Reading an antibody interface with an acyl carrier protein

The target was an acyl carrier protein from Saccharopolyspora, possibly a single domain of it: MTEAIPREIDARLAEFVRSQWRDDSTLVEVGIDSLTAVRIVVGLLPDDDAEIDAARLGGIRTVGQFRQWLRDLLSEQAGVAR

The starting binder was an antibody Fv with heavy and light chains: VH: QVQLQHSGGGLEQPGGSLRISCAASGFTFSNFIDSWVRQAPGKGLQWVSTIFPSDGSTHYADSVRGRFTVSRDTSKNMVYLQMNSLRVEDTALYYCVKQKQYSFFWGQGTLVTVSS VL: DIQMTQSPATLSVSPGETVTLSCRASQSVEEYLAWYRHKAGQAPMILVSGASNRASGAPARFSGSGYGTEFTLTITSLQSEDFAVYYCLQFGNDFTTFGQGTKVEVK

Modelled complex:
């Protein structure tokens, strides 16, 4: 079964990454800098008022790490004020 | 804040058609998963259909497949449910539901009544 | 089709009690599980999403847990507005499924 939520997150990623990627592809390699990462995230958030701490991106080097970080963030934003 | 406004609804005869809609505002990005959920009198919540923003794919509950069509006009932030070949059992309060991953926003619902 | 089964069907309790509601999936839905409270005449109110994350605006007395096929919603110190029907919802695949609901009523 294809999971719906991971598929929607990857579709957002594909708006910014035009080449094929793997989980071990680096963010630099695929062209995701900190500004691009924030733009990816804001389109996935539940409302416009959510704040994003770009410092949390420190230490994230690969697309796989970024995808997991996104999933964790989006789940947290659904339930808990930061 | 996302706000949902239903329109359409009303009374129709079995075999008839009706189109209901849901307008959305209060957001910057329109990449919602859009669903219709209904509640028949005295019954629980029943999922009806979903349209995905990533590929535009549509999915339907068995009870409505072939009769109902979900669609979206992203330029107007509108979601539609075209209901054809209506049956008495389609009588329900119909909710539009917008979803961003783990977050859900519900409209107030619109009543569809199918009776002869 | 993933079937969602809720138990009990009805629960009669007094205000101030702590209750636990159960939801079981016919196959794994991972964490893609939400809990709703539905009072007649109102739109359903989301309480928990992602199995365990309390939704914004939901009272702190609600907590969810579970993963895969077994999920619970706990309501501590039950209030008057909590006498309602509660639904679980799976959103892990392309076919969203609700449980049949648990009615929580005053004893």
């Amino acid at each position: 079964m294809t999971e719906a939520i991971p598929r929607e997150i990857d579709a957002r990623l594909a708006e910014f990454v035009r080449s094929q990627w793997r989980d071990d592809s680096t963010l630099v390699e695929v062209g995701i800098d900190s500004l691009t990462a924030v733009r990816i995230v804001v389109g996935l958030l539940p409302d416009d008022d959510a704040e994003i701490d770009a410092a949390r991106l420190g230490g994230i080097r690969t697309v796989g790490q970024f995808r997991q970080w996104l999933r964790d963030l989006l789940s947290e934003q659904a339930g808990v004020a930061r | 804040q996302v706000q949902l406004q239903h329109s359409g609804g009303g009374l129709e005869q079995p075999g008839g058609s009706l189109r209901i809609s849901c307008a959305a505002s209060g957001f910057t990005f329109s990449n919602f998963i859009d669903s219709w959920v209904r509640q028949a009198p005295g019954k629980g919540l029943q999922w009806v259909s979903t349209i995905f923003p990533s590929d535009g794919s549509t999915h339907y509950a068995d009870s409505v497949r072939g009769r109902f069509t979900v669609s979206r006009d992203t330029s107007k932030n509108m979601v539609y449910l075209q209901m054809n070949s209506l049956r008495v059992e389609d009588t329900a309060l119909y909710y539009c539901v917008k979803q961003k991953q783990y977050s859900f926003f519900w409209g107030q619902g619109t009543l569809v009544t199918v009776s002869s | 089709d993933i079937q969602m089964t809720q138990s009990p069907a009805t629960l009669s309790v007094s205000p101030g009690e702590t209750v636990t509601l159960s939801c079981r999936a016919s196959q794994s839905v991972e964490e893609y599980l939400a809990w709703y409270r539905h009072k007649a005449g109102q739109a359903p109110m989301i309480l928990v999403s992602g199995a365990s994350n309390r939704a914004s605006g939901a009272p702190a007395r609600f907590s969810g847990s579970g993963y895969g096929t077994e999920f619970t919603l706990t309501i501590t110190s039950l209030q008057s507005e909590d006498f309602a029907v509660y639904y679980c919802l799976q959103f892990g695949n392309d076919f969203t499924t609700f449980g049949q609901g648990t009615k929580v009523e005053v004893k």

The site comprised the target's first helix, a helix end and loop from Val42 to Asp48, and the C-terminal stretch from Arg71 onward. Numbering runs sequentially along each chain, not by an antibody scheme. Every structure and binding outcome here came from computation, not measurement. Each variant was built on the working design, the best so far, and compared with it.

The variant with heavy Ile33 to Asn and light Arg54 to Glu had far lower predicted affinity than the starting design. Heavy Ile33 had rested against target Glu8, while light Arg54 grazed the target's tail. The variant could not be placed reliably, so the loss could not be traced to either substitution.

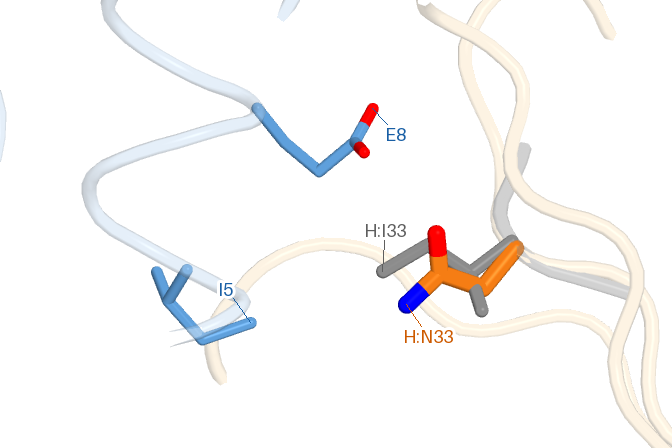
Heavy Ile33 to Asn, overlaid on the earlier pose near target Ile5 and Glu8, with the old side chain gray, the new one orange and target residues blue. These views use one predicted model apiece and draw its polar contacts as dashes; a bond that most other predictions lack is treated as absent in the text.

Predicted binding after heavy Lys100 to Asn and Gln101 to Arg was much worse. In CDR-H3, Lys100 had hydrogen-bonded to the backbone of target Gly43 and Leu45, and Gln101 had lain against target Ile5 and Leu74. No dependable pose emerged. Asn may have been too short, or Arg poorly suited to nonpolar neighbours.

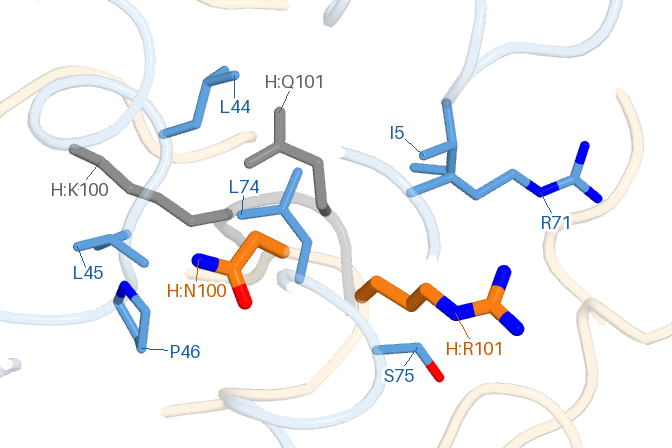
Heavy Lys100 to Asn and Gln101 to Arg, overlaid on the earlier pose near target Ile5, Leu45, Pro46 and Leu74.

The heavy Gly26 to Asn variant, modelled with the target, seemed no different as a binder. Gly26 had only brushed target Asp48, and Asn made no lasting contact, as might be expected at the rim. It was not kept.

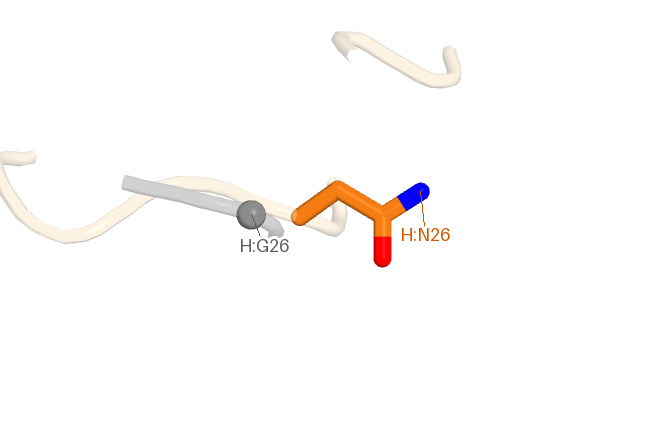
Heavy Gly26 to Asn, with no target residue close enough to draw.

When light Gly50 to Met was applied, binding was expected to weaken. Both residues merely skimmed target Ser75, but the salt bridge from light Glu30 to target Arg71 disappeared. The added bulk may have nudged the light chain.

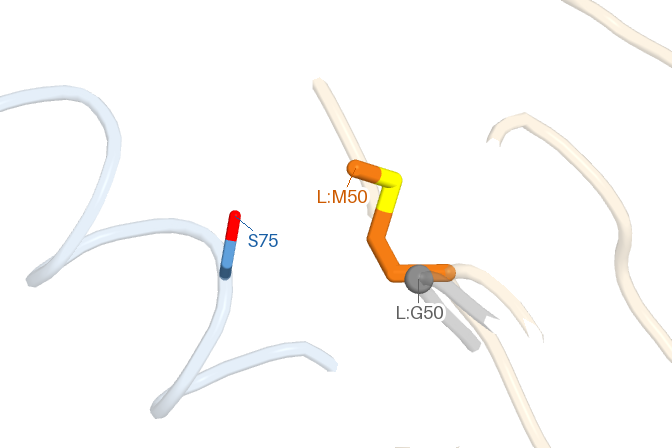
Light Gly50 to Met beside target Ser75.

Heavy Lys100 to Arg with light Tyr32 to Phe gave higher predicted affinity. Heavy Arg100 preserved the lysine's backbone hydrogen bonds and its contact with target Pro46. Light Phe32 gave up a hydrogen bond to target Arg71 but packed more broadly, against target Thr2, Ile5, Pro6 and Arg71. That largely nonpolar patch plausibly suited a plain ring, although neither substitution was tested alone. Both entered the working design.

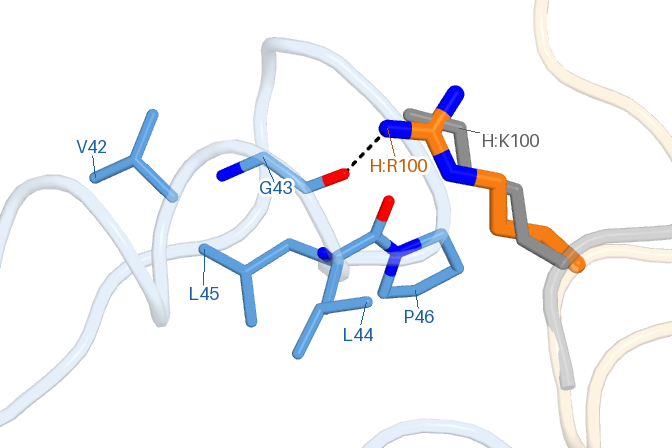
Heavy Lys100 to Arg beside target Val42 through Pro46.

Binding after light Ala55 to Leu and Phe91 to Tyr was computed to be far poorer. Light Ala55 had sat at the edge of target Ala78 and Gly79, and light Phe91 against target Ile5. Both replacements were larger, so crowding was possible, but there was no trustworthy pose to check.

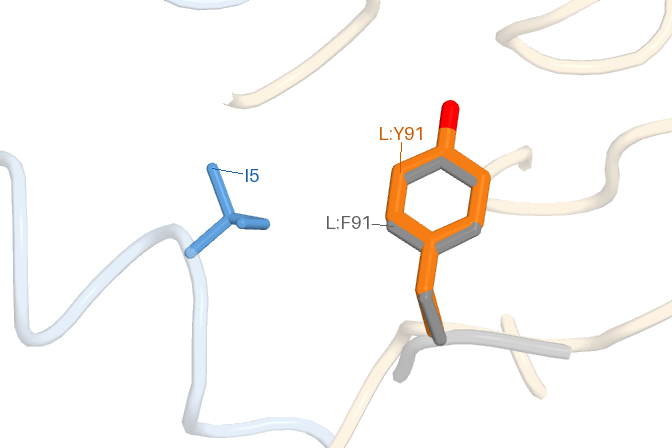
Light Phe91 to Tyr, overlaid on the earlier pose near target Ile5.

The variant combining heavy Phe29 to Arg and Gln101 to Phe appeared in the model to be a stronger binder. In CDR-H1, Phe29 had lain against target Asp47 and Asp48. Arg formed a salt bridge with that Asp48 and hydrogen bonds to the backbone of target Val42 and Leu45. Carbonyls exposed at a helix end are natural partners for arginine. Meanwhile heavy Phe101 settled against target Glu8, Ile9, Leu44 and Leu74, a mostly hydrophobic cluster. Either could have contributed, and both were carried forward.

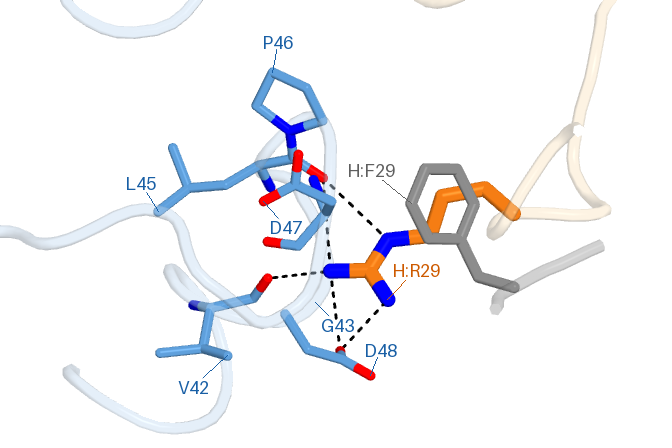
Heavy Phe29 to Arg beside target Val42, Leu45, Asp47 and Asp48.

With light Asp94 to Thr, the predicted hold on the target weakened sharply. Asp94, in CDR-L3, had formed a salt bridge with target Arg7, which neutral Thr hardly reached. That pairing apparently mattered more than any repulsion from nearby target Glu3, and a new hydrogen bond from heavy Ser57 to target Arg7 did not compensate.

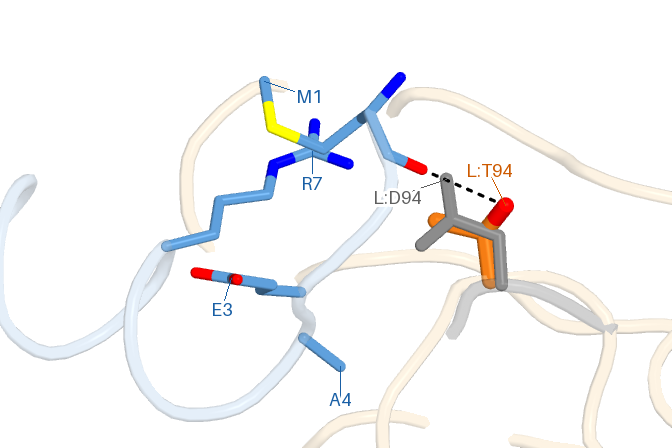
Light Asp94 to Thr near target Glu3 and Arg7.

Heavy Thr28 to Ile together with light Asp94 to Thr had lower predicted affinity. Heavy Ile28 traded a hydrogen bond to the backbone of target Pro46 for packing against target Asp47 and Arg82. Light Thr94 again lacked the salt bridge, though heavy Asp55 now paired with target Arg7. The drop was milder than with the light substitution alone, so these new contacts may have offset part of it.

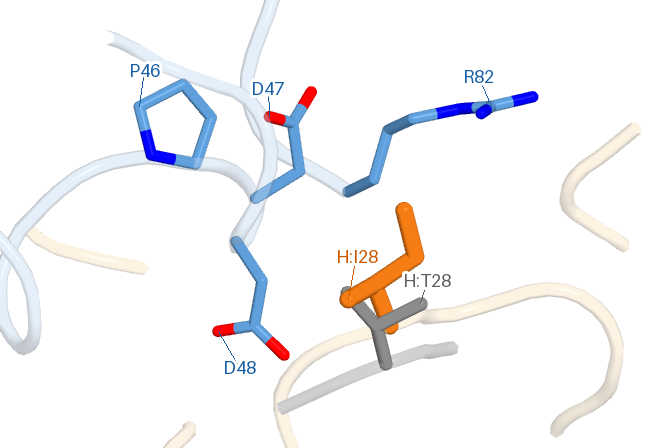
Heavy Thr28 to Ile near target Pro46, Asp47, Asp48 and Arg82.

Modelled binding after heavy Ser54 to Ala and Phe101 to Leu fell far below that of the working design. Heavy Ser54 had held target Glu8 through both its side chain and backbone. Ala has no hydroxyl, and Leu offers less surface to the hydrophobic cluster than Phe. No reliable pose was found, and the two effects could not be separated.

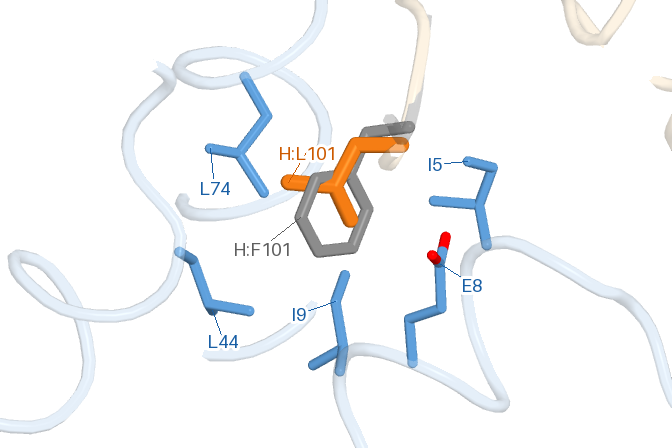
Heavy Phe101 to Leu near target Ile5, Ile9, Leu44 and Leu74.

The variant with heavy Phe52 to Ile and light Asn53 to Ser was seemingly a weaker binder in the model. Heavy Phe52 had covered target Ala4 and Glu8, whereas Ile only grazed target Arg7, and its neighbours in CDR-H2 also lost contacts with target Glu8. Light Ser53 still hydrogen-bonded to target Ser75, as Asn had, making the missing ring the likelier cause.

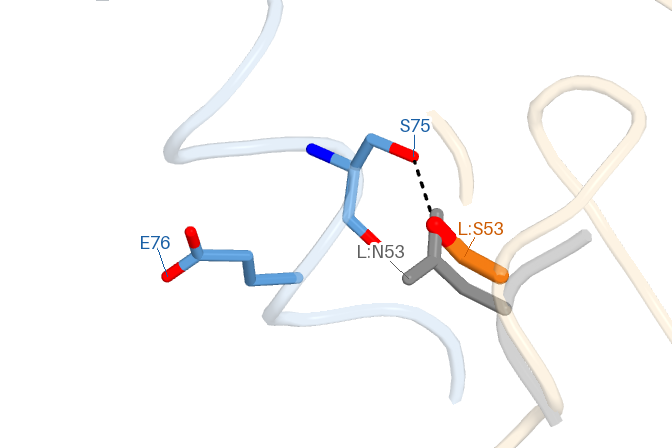
Light Asn53 to Ser beside target Ser75 and Glu76.

When light Gly92 to Ala was applied, binding was expected to stay about the same. Gly92 had lightly touched the target's N-terminus, and Ala made a backbone-to-backbone hydrogen bond with target Ala4. Such a bond needs no particular side chain, and Gly had made it in the starting design. Gly was retained.

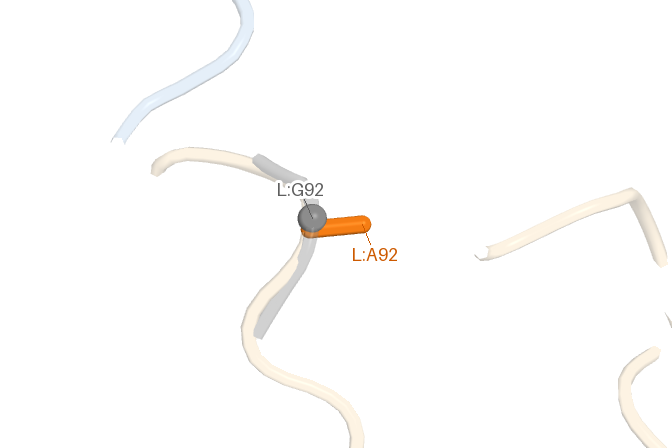
Light Gly92 to Ala, with no target residue close enough to draw.

The light Ser49 to Asp variant had much lower predicted affinity. This framework position only skirted target Ser75 and Ala78, before and after, but light Ser56 lost its backbone hydrogen bond to target Ala78. An unpartnered charge may have been costly here, though the contacts hardly explained so large a drop.

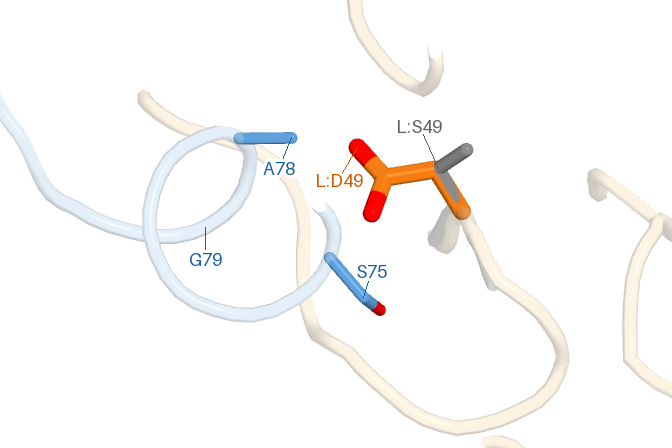
Light Ser49 to Asp near target Ser75, Ala78 and Gly79.

Predicted binding after heavy Ser54 to Gly and Phe101 to Ser was far worse, with no credible pose. Again the hydroxyl facing target Glu8 and the ring facing the hydrophobic cluster were removed together. At least one probably mattered greatly.

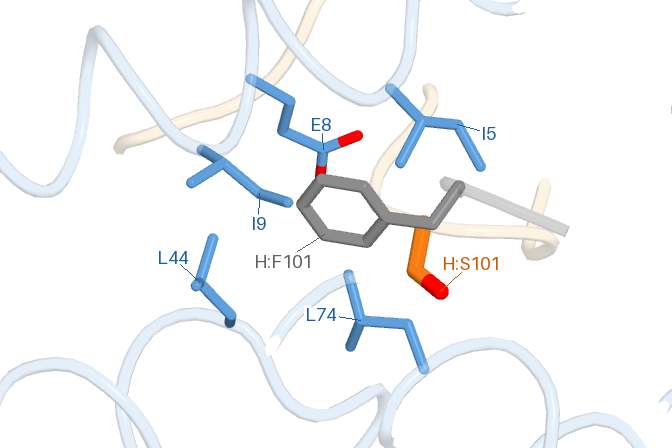
Heavy Phe101 to Ser near target Ile5, Ile9, Leu44 and Leu74.

The heavy Ser30 to Asp variant, modelled in the complex, appeared to bind more strongly. Neither residue made steady contact with the target. Next door, however, heavy Arg29 gained hydrogen bonds to the backbone of target Gly43 and Pro46, while heavy Thr28 and Arg100 lost some of theirs. Asp may have acted indirectly by repositioning CDR-H1. It joined the working design.

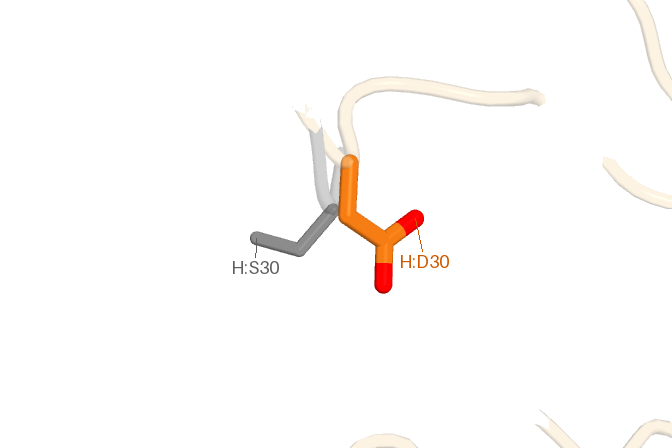
Heavy Ser30 to Asp, with no target residue close enough to draw.

With light Ala55 to Val and Gly92 to Pro, binding was expected to weaken. Light Val55 packed against target Ala78, which Ala had only grazed. Light Pro92 kept the backbone bond to target Ala4 and added contact with target Glu3. Heavy Phe52 shifted from target Glu8 to Arg7, but the contacts gave no clear reason for the loss.

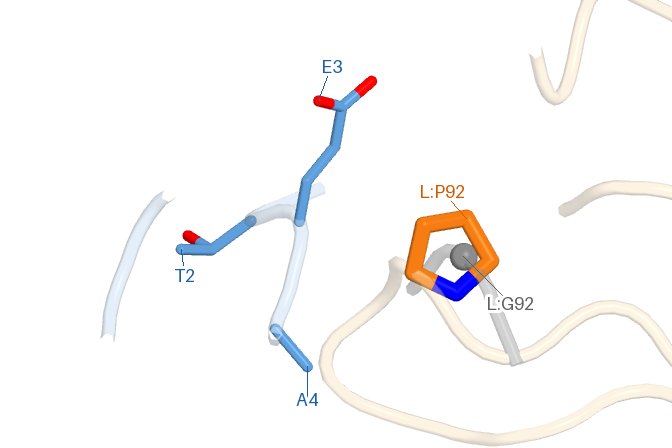
Light Gly92 to Pro near target Thr2, Glu3 and Ala4.

The heavy Arg29 to Tyr variant had lower predicted affinity. Arg had bonded to the backbone of target Val42, Gly43, Leu45 and Pro46 and paired with target Asp48. Tyr simply leaned on target Pro46. This single substitution suggested that the loop preferred a charged hydrogen-bond donor to an aromatic ring.

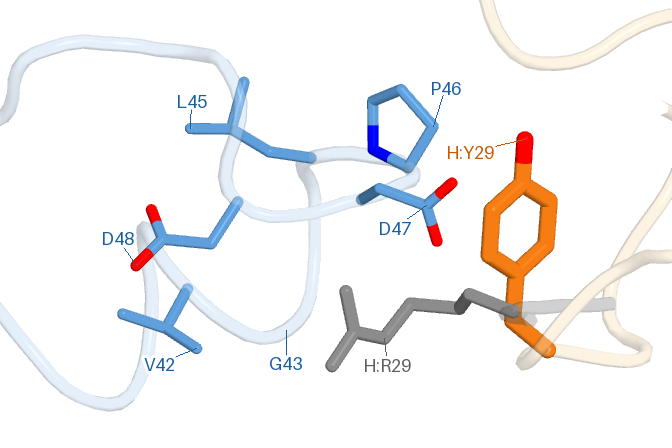
Heavy Arg29 to Tyr beside target Val42, Gly43 and Leu45 through Asp48.

Computed binding after heavy Arg29 to Ile and Tyr102 to Glu was much worse, and the complex could not be modelled with confidence. An Ile side chain could not reproduce the arginine's polar network, and Glu put a charge where Tyr had packed against target Leu74 and Ser75. Either might have been responsible.

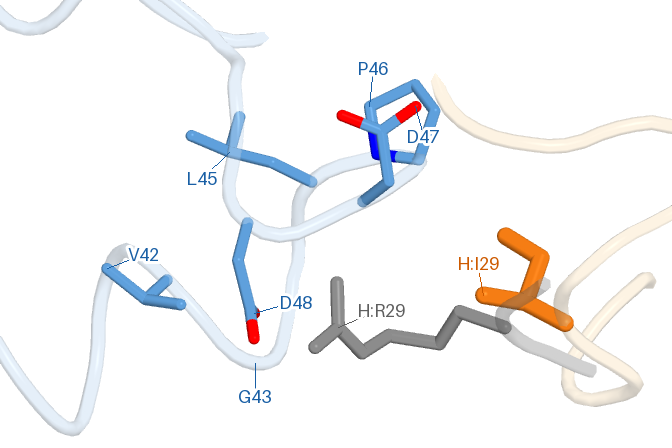
Heavy Arg29 to Ile, overlaid on the earlier pose near target Val42, Leu45 and Asp48.

The best design carried heavy Phe29 to Arg, Ser30 to Asp, Lys100 to Arg and Gln101 to Phe, plus light Tyr32 to Phe. Its interface was modelled with confidence, and it was predicted to bind far better than the start.

Its sequences were: VH: QVQLQHSGGGLEQPGGSLRISCAASGFTRDNFIDSWVRQAPGKGLQWVSTIFPSDGSTHYADSVRGRFTVSRDTSKNMVYLQMNSLRVEDTALYYCVKQRFYSFFWGQGTLVTVSS VL: DIQMTQSPATLSVSPGETVTLSCRASQSVEEFLAWYRHKAGQAPMILVSGASNRASGAPARFSGSGYGTEFTLTITSLQSEDFAVYYCLQFGNDFTTFGQGTKVEVK

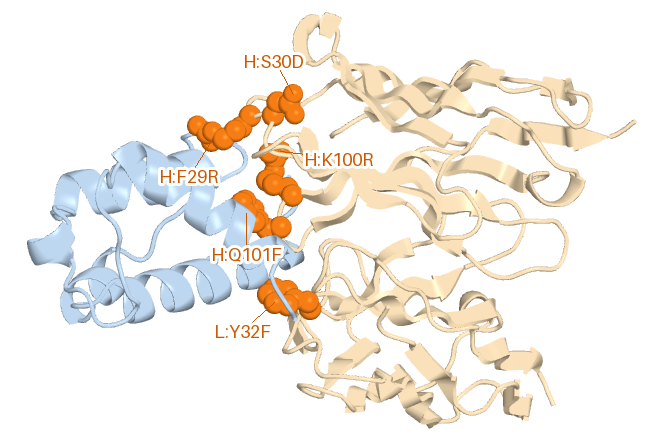
The final complex, with the target pale blue, the binder pale orange and the side chains that differ from the start as orange spheres.

The predictions favored a hydrophobic core flanked by matched charges. In the core, heavy Phe101 and Tyr102 and light Phe32 and Phe91 covered a target surface formed by Ile5, Pro6, Ile9, Leu44 and Leu74, although none was tested alone. The clearest individual preferences were Arg at heavy 29, facing the target's loop backbone and Asp48, Asp beside it at heavy 30, and Asp at light 94, facing target Arg7. The favored design also had a ring at heavy 52 and a hydroxyl at heavy 54 against target Glu8, a long basic residue at heavy 100, and light Glu30 and Glu31 paired with target Arg71.

The predictions argued against stripping the charge from heavy 29 or light 94, placing an acid at light 49, or adding bulk at light 50. Less certainly, because the substitutions came in pairs, they discouraged shrinking heavy 52, 54 or 101 and enlarging light 55.